Sequence changes in a minibinder against a DRTGG domain-containing protein

The target was a DRTGG domain-containing protein from a Clostridiaceae bacterium, and the sequence used may represent only one domain of it. The binder was a helical minibinder of 85 residues. Every structure and every outcome described here was computed; none was measured in an assay.

The target sequence was: MAYQINHPLKVEEVISALSLNLITDIYDNREVSTGYCCDMLSWVISKLEATACWFTILNSLNVIAVATLSDCPMVVITECEGQIDPNVIVKAKEERVVICSTPMNSFMAACALHNLFNSSSED

The starting design was: NKITKKLLIKLFKELVKVRKEVEGDEELRRKMRKRLDRIEKLLWEVLNKGESEEKVEEIVKLFEELAELYDEVKEFVKELKEELN

Predicted starting complex, target first:
Amino acid sequence: MAYQINHPLKVEEVISALSLNLITDIYDNREVSTGYCCDMLSWVISKLEATACWFTILNSLNVIAVATLSDCPMVVITECEGQIDPNVIVKAKEERVVICSTPMNSFMAACALHNLFNSSSED
Amino acid sequence: NKITKKLLIKLFKELVKVRKEVEGDEELRRKMRKRLDRIEKLLWEVLNKGESEEKVEEIVKLFEELAELYDEVKEFVKELKEELN
């Protein structure tokens, strides 16, 4: 079952449009065509799609491990002003995992992403 | 290493599937809870710290014990043993 969108986005476009705080680098500026909101890491491993922007309130090393295993294009840590354990940041950079933060909760961030997927270029 | 990235994902998927399938059966959930929790702990250890022969053997043994309690796990155990050989 596929989530329907008008157009995919690049990681850079998502960051800019949602005003996300970029913690790492963008690296390959991969495509994003869906989103996923989940804080139960074993469920994320089971369900996360390869082109999903992953929204989570978690900010631990296990988030990096899951993102690496799942090869997701970006992680957005929600309800987060940007205070993240330096060890998590170092690991994310080593594994080339894109980490962003936002003060938005996951619902608001996901809604913003949805609107972006279905916006026109004039929006 | 016997547990590849793909096999590790399959192990997590099976764990999630089993927990979901038994959530509505209180007696079965109670009987399986400790084993499911131990398997999950071992999978996290493999992901974060790497495998050992003891961890691999314990994961297989625990899934075998789950299969004795819940028939739907039997096919996965067969596949797991084939992939580890």

The site lay on helical parts of the target, in two stretches: Leu41, Ser42, Trp43, Ile45, Ser46 and Lys47, then Leu61, Asn62, Ala65, Val66, Thr68 and Leu69. It was largely nonpolar, with polar groups at the serines and Asn62 and a positive charge at Lys47. The starting design met it with its first two helices. From helix 1, Lys5 and Ile9 reached target Leu69, Phe12 lay against Ser42 and Ile45, Lys13 hydrogen-bonded to the backbone of Ser46, and Val16 touched Ser42, Trp43 and Ser46. From helix 2, Trp44 covered Leu41, Ile45, Asn62 and Val66, Leu47 sat on Ala65 and Leu69, and Asn48 hydrogen-bonded to Asn62. Each candidate below was built on the current lead, which at first was this design.

The first candidate carried arginine in place of Ile9 and threonine in place of Phe12, both on helix 1. Once these replacements were introduced, the interaction between binder and target was predicted to weaken, and the lead was retained. Ile9 had rested on target Leu69, and Phe12 on Ser42 and Ile45. The variant's interface could not be modelled with confidence, so its new contacts are unknown. A charged and a small polar side chain probably suited these nonpolar neighbors poorly.

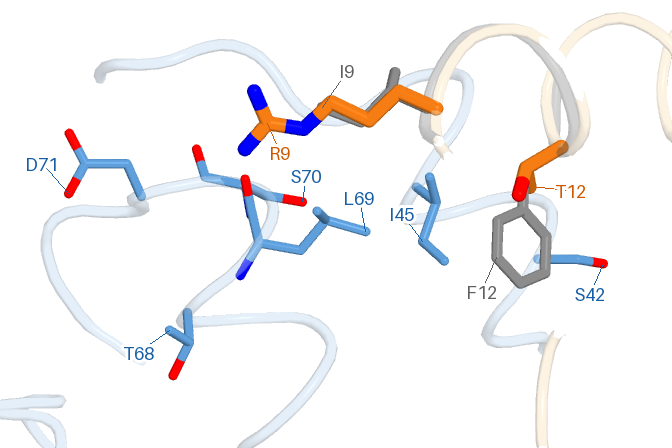
Arginine in place of Ile9 and threonine in place of Phe12, laid onto the earlier design's pose near target Ser42, Ile45 and Leu69, with old side chains gray, new ones orange and target residues blue. In every panel, a dashed line is a polar contact in that particular model; the description keeps to bonds found in a majority of the models.

The next candidate had methionine in place of Ile9 on helix 1 and isoleucine in place of Leu47 on helix 2. Upon these replacements, the complex with the target was expected to form about as readily, and the lead did not change. Ile9 had touched target Leu69, while Leu47 had covered Ala65 and Leu69. No trustworthy placement was obtained for the new side chains. All four residues are nonpolar and similar in size, which may be why little changed.

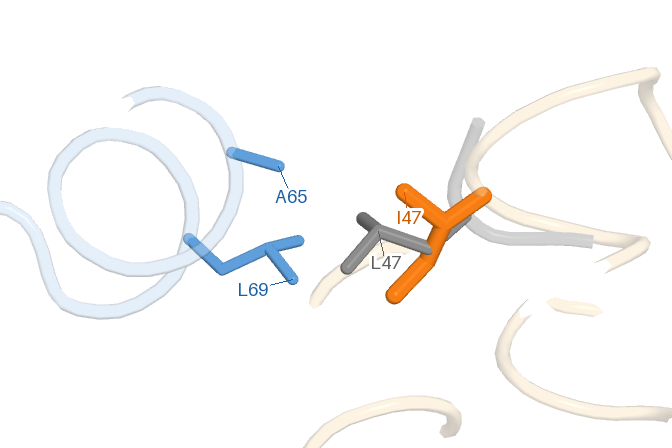
Isoleucine in place of Leu47, beside target Ala65 and Leu69.

Another candidate combined alanine in place of Lys13, arginine in place of Lys20 and arginine in place of Leu47. With these applied to the binder, predicted binding went down, and none was kept. Lys13 had hydrogen-bonded to the backbone of Ser46, Lys20 had only grazed Trp43, and Leu47 had packed against Ala65 and Leu69. The model of the variant was too uncertain to show what replaced these contacts. One likely cost was the charge placed at position 47, against a nonpolar part of the target.

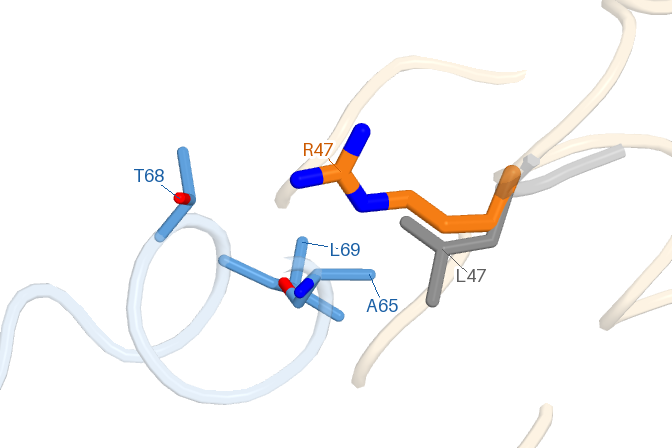
Arginine in place of Leu47, laid onto the earlier design's pose near target Ala65, Thr68 and Leu69.

A further candidate introduced glutamate in place of Lys20 on helix 1, methionine in place of Asn48 at the end of helix 2, and isoleucine in place of the binder's own Leu69 on helix 3. Once these were introduced, the interaction with the target was predicted to strengthen greatly, and all three were carried into a new lead. Glu20 formed a hydrogen bond to Trp43 and a salt bridge with Lys47, where the former lysine had made only slight contact with Trp43. Met48 gave up the hydrogen bond to Asn62 but packed on Asn62 and Ala65. Binder residue 69 had no steady target contact before or after. Elsewhere, Arg19 now lay on Trp43 and Trp44 hydrogen-bonded to Ser42. The exchange of like for opposite charge near Lys47 plausibly helped, though the three effects were not separated.

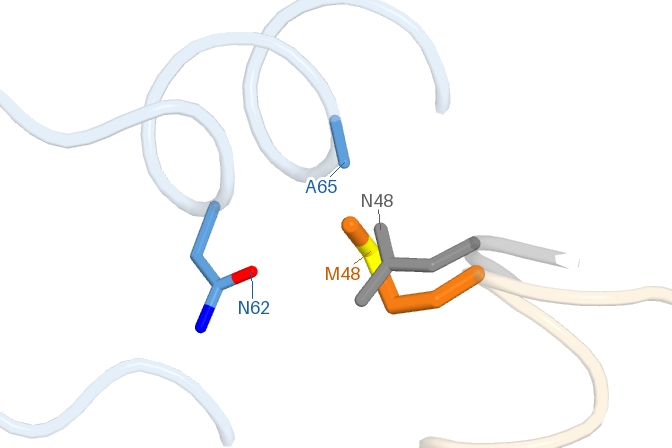
Methionine in place of Asn48, beside target Asn62 and Ala65.

On this lead, valine in place of Phe12 was paired with aspartate in place of Met48. Upon these replacements, the complex was expected to form far less readily, and the lead stood. Phe12 had filled the space beside Ser42 and Ile45, and Met48 had covered Asn62 and Ala65. The new interface could not be placed reliably. Valine offers less nonpolar surface than phenylalanine, and aspartate brings a charge, so either change could have contributed.

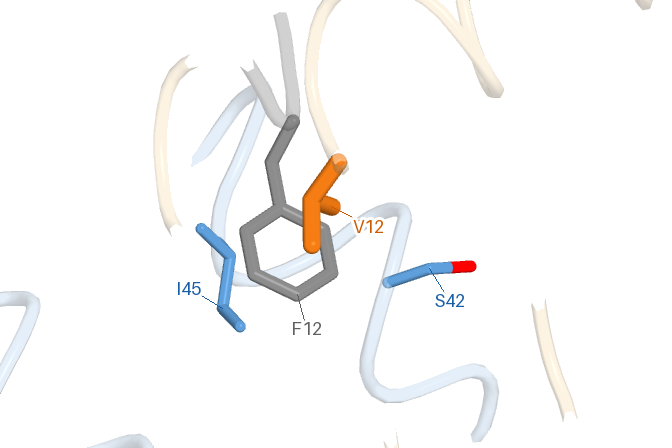
Valine in place of Phe12, near target Ser42 and Ile45.

Glutamate was then tried at two positions of helix 1, in place of Lys13 and in place of Val16. With both applied, predicted binding went down sharply, and neither was kept. Glu13 still touched Ser46 but lost the hydrogen bond that Lys13 had made to its backbone. Glu16 stayed against Trp43 but no longer reached Ser46. Contacts from Phe12 to Ser42 and from Arg19 and Glu20 to Trp43 also disappeared. Charge in place of the nonpolar Val16 probably fitted poorly, although the pair was not tested separately.

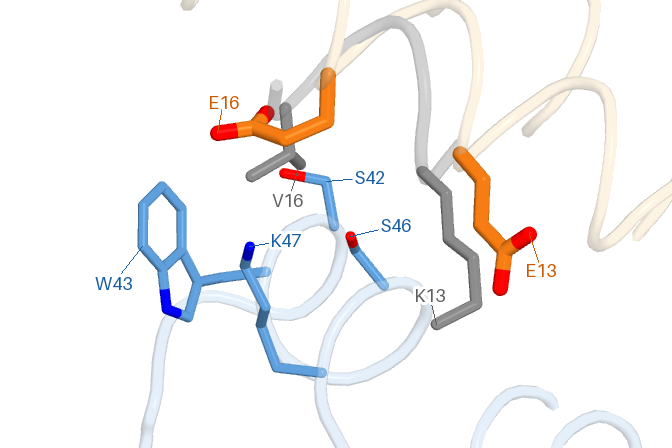
Glutamate in place of Val16 and of Lys13, near target Ser42, Trp43, Ser46 and Lys47.

The following candidate had phenylalanine in place of Val16 and tyrosine in place of Glu20. Once they were introduced, the interaction was predicted to weaken greatly, and the lead was retained. Phe16 kept the contact with Trp43 but lost the one with Ser46. Tyr20 had no steady target contact, whereas Glu20 had bonded to both Trp43 and Lys47. Phe12 also came away from Ser42, and Arg19 from Trp43. A neutral tyrosine cannot replace the salt bridge to Lys47, which may account for part of the loss.

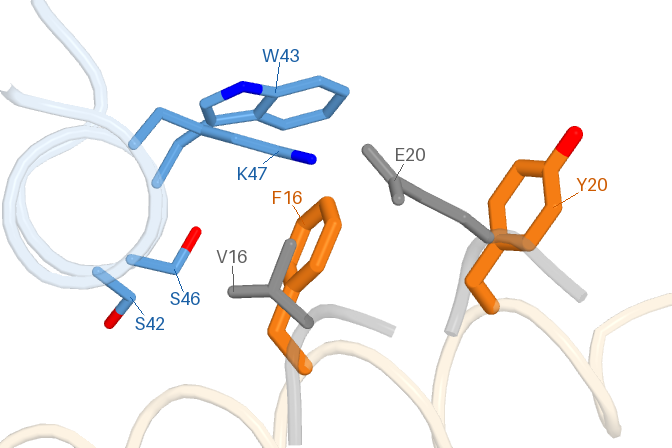
Phenylalanine in place of Val16 and tyrosine in place of Glu20, near target Ser42, Trp43, Ser46 and Lys47.

Next came tyrosine in place of Met48, together with phenylalanine in place of Leu80 and lysine in place of Glu82, both on helix 4. Upon these replacements, the complex was expected to form far less readily, and the lead was unchanged. Tyr48 made only slight contact with Asn62, where Met48 had covered both Asn62 and Ala65. Positions 80 and 82 had no steady target contact in either version. Trp44 lost its contact with Asn62 and its hydrogen bond to Ser42, though Val16, Glu20 and Trp44 gained some packing. The bulkier, more rigid tyrosine was perhaps harder to accommodate.

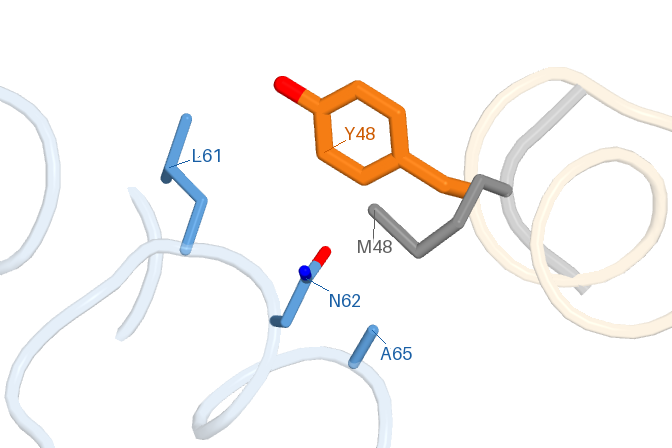
Tyrosine in place of Met48, near target Leu61, Asn62 and Ala65.

Arginine in place of Glu20, alanine in place of Lys41 and isoleucine in place of Met48 were then combined. With these applied, predicted binding went down sharply, and the lead was kept. Arg20 still lay on Trp43, but the salt bridge with Lys47 was gone. Ile48 only grazed Asn62 and Ala65, which Met48 had covered, and position 41 touched nothing steadily in either version. Arg19 also lost Trp43, and Trp44 its bond to Ser42. A positive charge close to Lys47 would be expected to repel it.

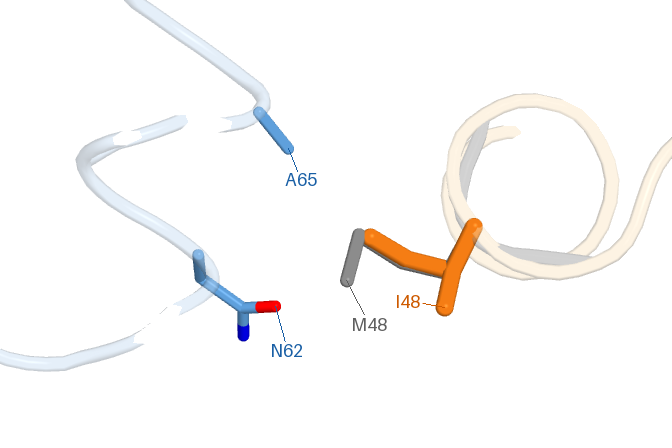
Isoleucine in place of Met48, beside target Asn62 and Ala65.

On helix 2, leucine in place of Met32 was joined with methionine in place of Trp44. Once both were introduced, the interaction was predicted to strengthen, and both passed into the new lead. Residue 32 had no steady target contact before or after. Trp44 had covered Leu41, Ile45, Asn62 and Val66 and hydrogen-bonded to Ser42; Met44 made only slight contact with Leu41 and Asn62. Val16 gained Ser42, while Glu20 lost its hydrogen bond to Trp43. The contacts do not explain this gain, and it cannot be assigned to either replacement.

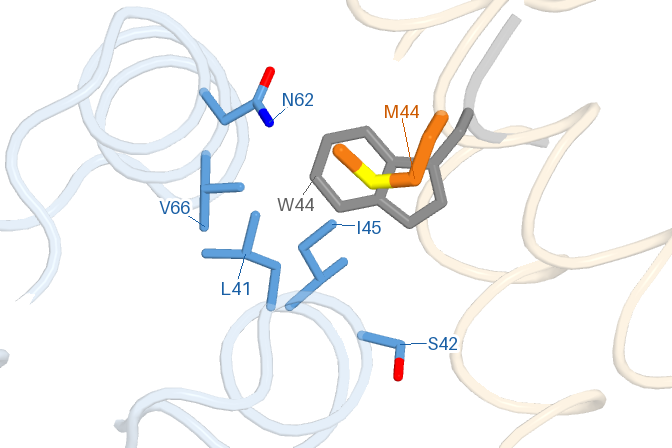
Methionine in place of Trp44, near target Leu41, Ser42, Ile45, Asn62 and Val66.

Near the end of helix 1, tyrosine in place of Arg19 was combined with alanine in place of Glu23. Upon these replacements, the complex was expected to form more readily, and the current lead now included both. Residue 19 packed on Trp43 in both versions, and residue 23 had no steady contact in either. Glu20 regained its hydrogen bond to Trp43, and Glu40 came to rest on Ser42. An aromatic ring is a natural neighbor for tryptophan, which may have favored Tyr19, but the share of each replacement is unknown.

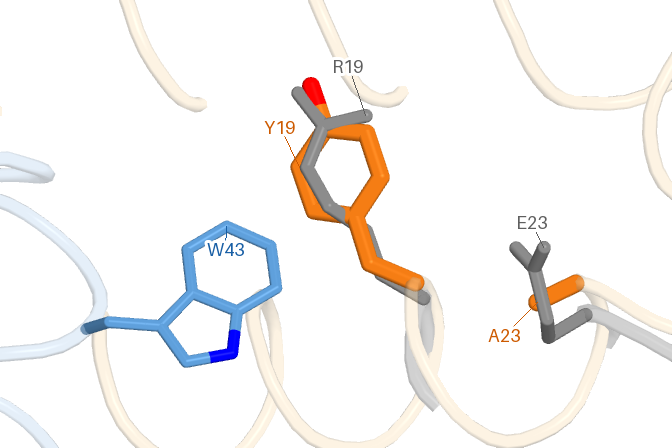
Tyrosine in place of Arg19 and alanine in place of Glu23, near target Trp43.

The subsequent candidate had glutamine in place of Phe12, phenylalanine in place of Val16 and threonine in place of Met44. With all three applied, predicted binding went down sharply, and none was carried forward. Phe12 had packed on Ser42 and Ile45, Val16 on Ser42, Trp43 and Ser46, and Met44 had made light contact with Leu41 and Asn62. Their replacements could not be positioned with confidence. The loss of nonpolar surface at position 12 is one plausible cause.

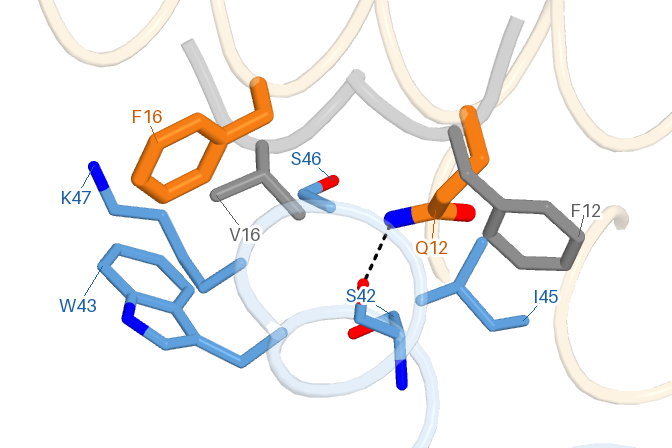
Phenylalanine in place of Val16 and glutamine in place of Phe12, near target Ser42, Trp43, Ile45, Ser46 and Lys47.

Tyrosine in place of Phe12, valine in place of Tyr19 and aspartate in place of Leu47 formed another candidate. Once these were introduced, the interaction was predicted to weaken greatly, and the lead remained. Phe12 had lain on Ser42 and Ile45, Tyr19 on Trp43, and Leu47 on Ala65, Val66 and Leu69. The variant gave no dependable picture of the new contacts. Aspartate at position 47 would set a charge against three nonpolar residues, a probable though unisolated cost.

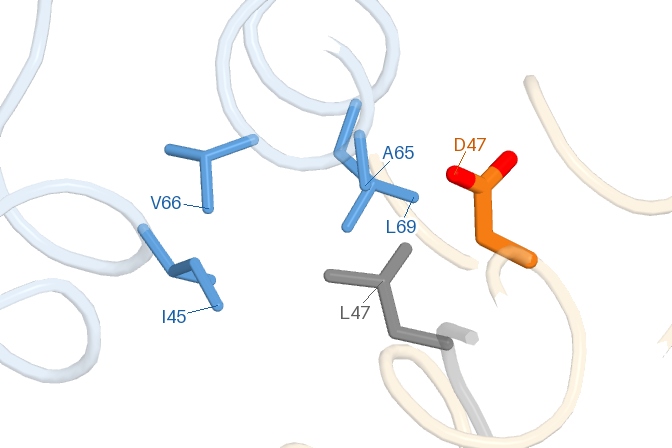
Aspartate in place of Leu47, near target Ile45, Ala65, Val66 and Leu69.

Three further positions on helix 1 were changed together: isoleucine in place of Leu8, methionine in place of Phe12 and glutamine in place of Leu15. Upon these replacements, the complex was expected to form less readily, and the lead was retained. Ile8 only brushed target Leu69, which Leu8 had packed against. Met12 kept the contacts with Ser42 and Ile45, and residue 15 stayed at the margin of Ser42. Met44 gained Asn62, but Glu20 lost its hydrogen bond to Trp43. The weaker hold on Leu69 may have mattered, but these modest shifts do not settle the cause.

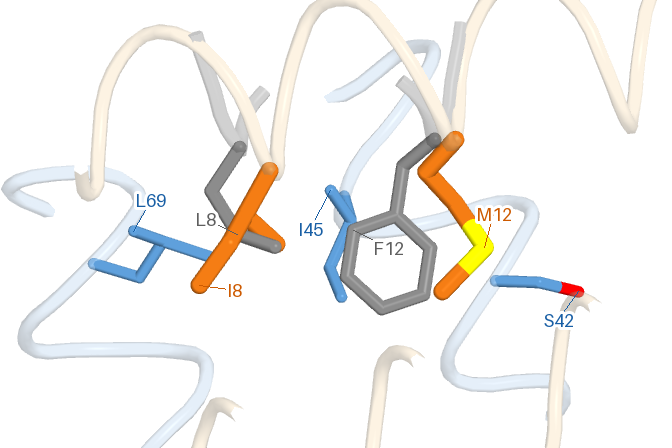
Methionine in place of Phe12 and isoleucine in place of Leu8, near target Ser42, Ile45 and Leu69.

Leucine in place of Lys13, glutamine in place of Val16 and leucine in place of Glu40 were tested next. With these applied, predicted binding went down sharply, and the lead did not change. Lys13 had hydrogen-bonded to the backbone of Ser46, Val16 had covered Ser42, Trp43 and Ser46, and Glu40 on helix 2 had hydrogen-bonded to Ser42. No confident arrangement was found for the new residues. Leucine cannot form side-chain hydrogen bonds, so both polar contacts would be lost.

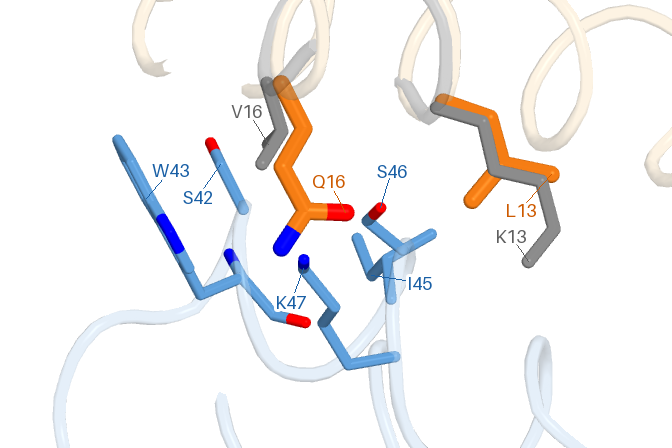
Glutamine in place of Val16 and leucine in place of Lys13, laid onto the earlier design's pose near target Ser42, Trp43, Ile45, Ser46 and Lys47.

A candidate with leucine in place of Tyr19 and glutamine in place of Glu20 followed. Once both were introduced, the interaction was predicted to weaken, and neither was kept. Leu19 had no steady target contact, whereas Tyr19 had packed on Trp43. Gln20 still lay on Trp43 and hydrogen-bonded to Lys47, but lost the hydrogen bond to Trp43 and the salt bridge. Glutamine is close to glutamate in size but carries no charge, which suggests that the charge itself was useful.

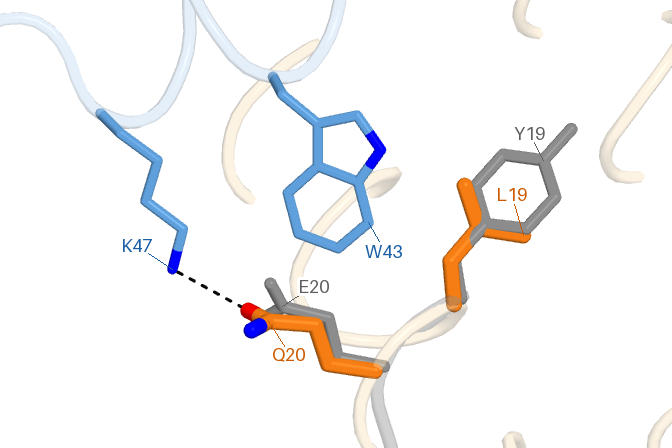
Glutamine in place of Glu20 and leucine in place of Tyr19, near target Trp43 and Lys47.

Isoleucine in place of Lys5, proline in place of Val16 and arginine in place of Glu20 were also combined on helix 1. Upon these replacements, the complex was expected to form far less readily, and the lead stood. Lys5 had packed on target Leu69, Val16 on Ser42, Trp43 and Ser46, and Glu20 had held Trp43 and Lys47. The altered interface could not be modelled reliably. Proline tends to break helices, so it may have disturbed more than its own contacts.

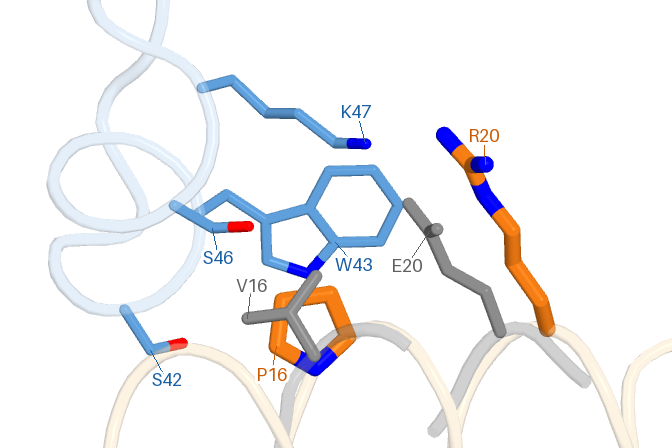
Proline in place of Val16 and arginine in place of Glu20, near target Ser42, Trp43, Ser46 and Lys47.

The lead at this point was the best design overall, and its predicted binding was far stronger than that of the starting design. It differed from the start by Tyr19, Glu20, Ala23, Leu32, Met44, Met48 and Ile69.

The final sequence was: NKITKKLLIKLFKELVKVYEEVAGDEELRRKLRKRLDRIEKLLMEVLMKGESEEKVEEIVKLFEELAEIYDEVKEFVKELKEELN

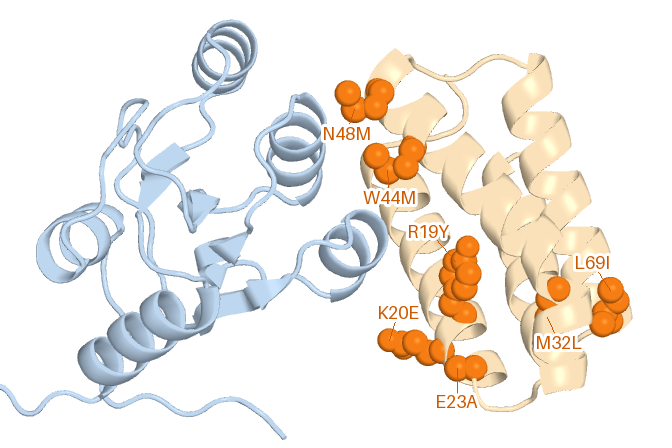
The whole final complex, with the target pale blue, the binder pale orange and the side chains that differ from the start shown as orange spheres.

Taken together, the predictions favor a binder whose first helix sets a nonpolar face against this site and places a negative charge beside Lys47. Glutamate suited position 20 best: tyrosine, glutamine and arginine there all accompanied losses. Position 12 favored phenylalanine, since threonine, valine, glutamine, tyrosine and methionine all appeared in weaker candidates. Position 16 favored the compact, nonpolar valine over charged, polar, larger or helix-breaking residues. Lysine at position 13 seemed worth keeping for its bond to the backbone of Ser46, and tyrosine at position 19 for its contact with Trp43.

On helix 2, position 47 called for a nonpolar side chain; leucine and isoleucine appeared nearly interchangeable, while arginine and aspartate coincided with losses. Methionine was the best residue seen at position 48, ahead of aspartate, tyrosine and isoleucine. Position 44 remained less clear, because the gain with methionine came alongside a second replacement and fewer contacts. The predictions advise against charge facing Ala65 and Leu69, positive charge near Lys47, and proline within helix 1. As every candidate combined several replacements, these preferences are inferences from recurring patterns, not isolated effects.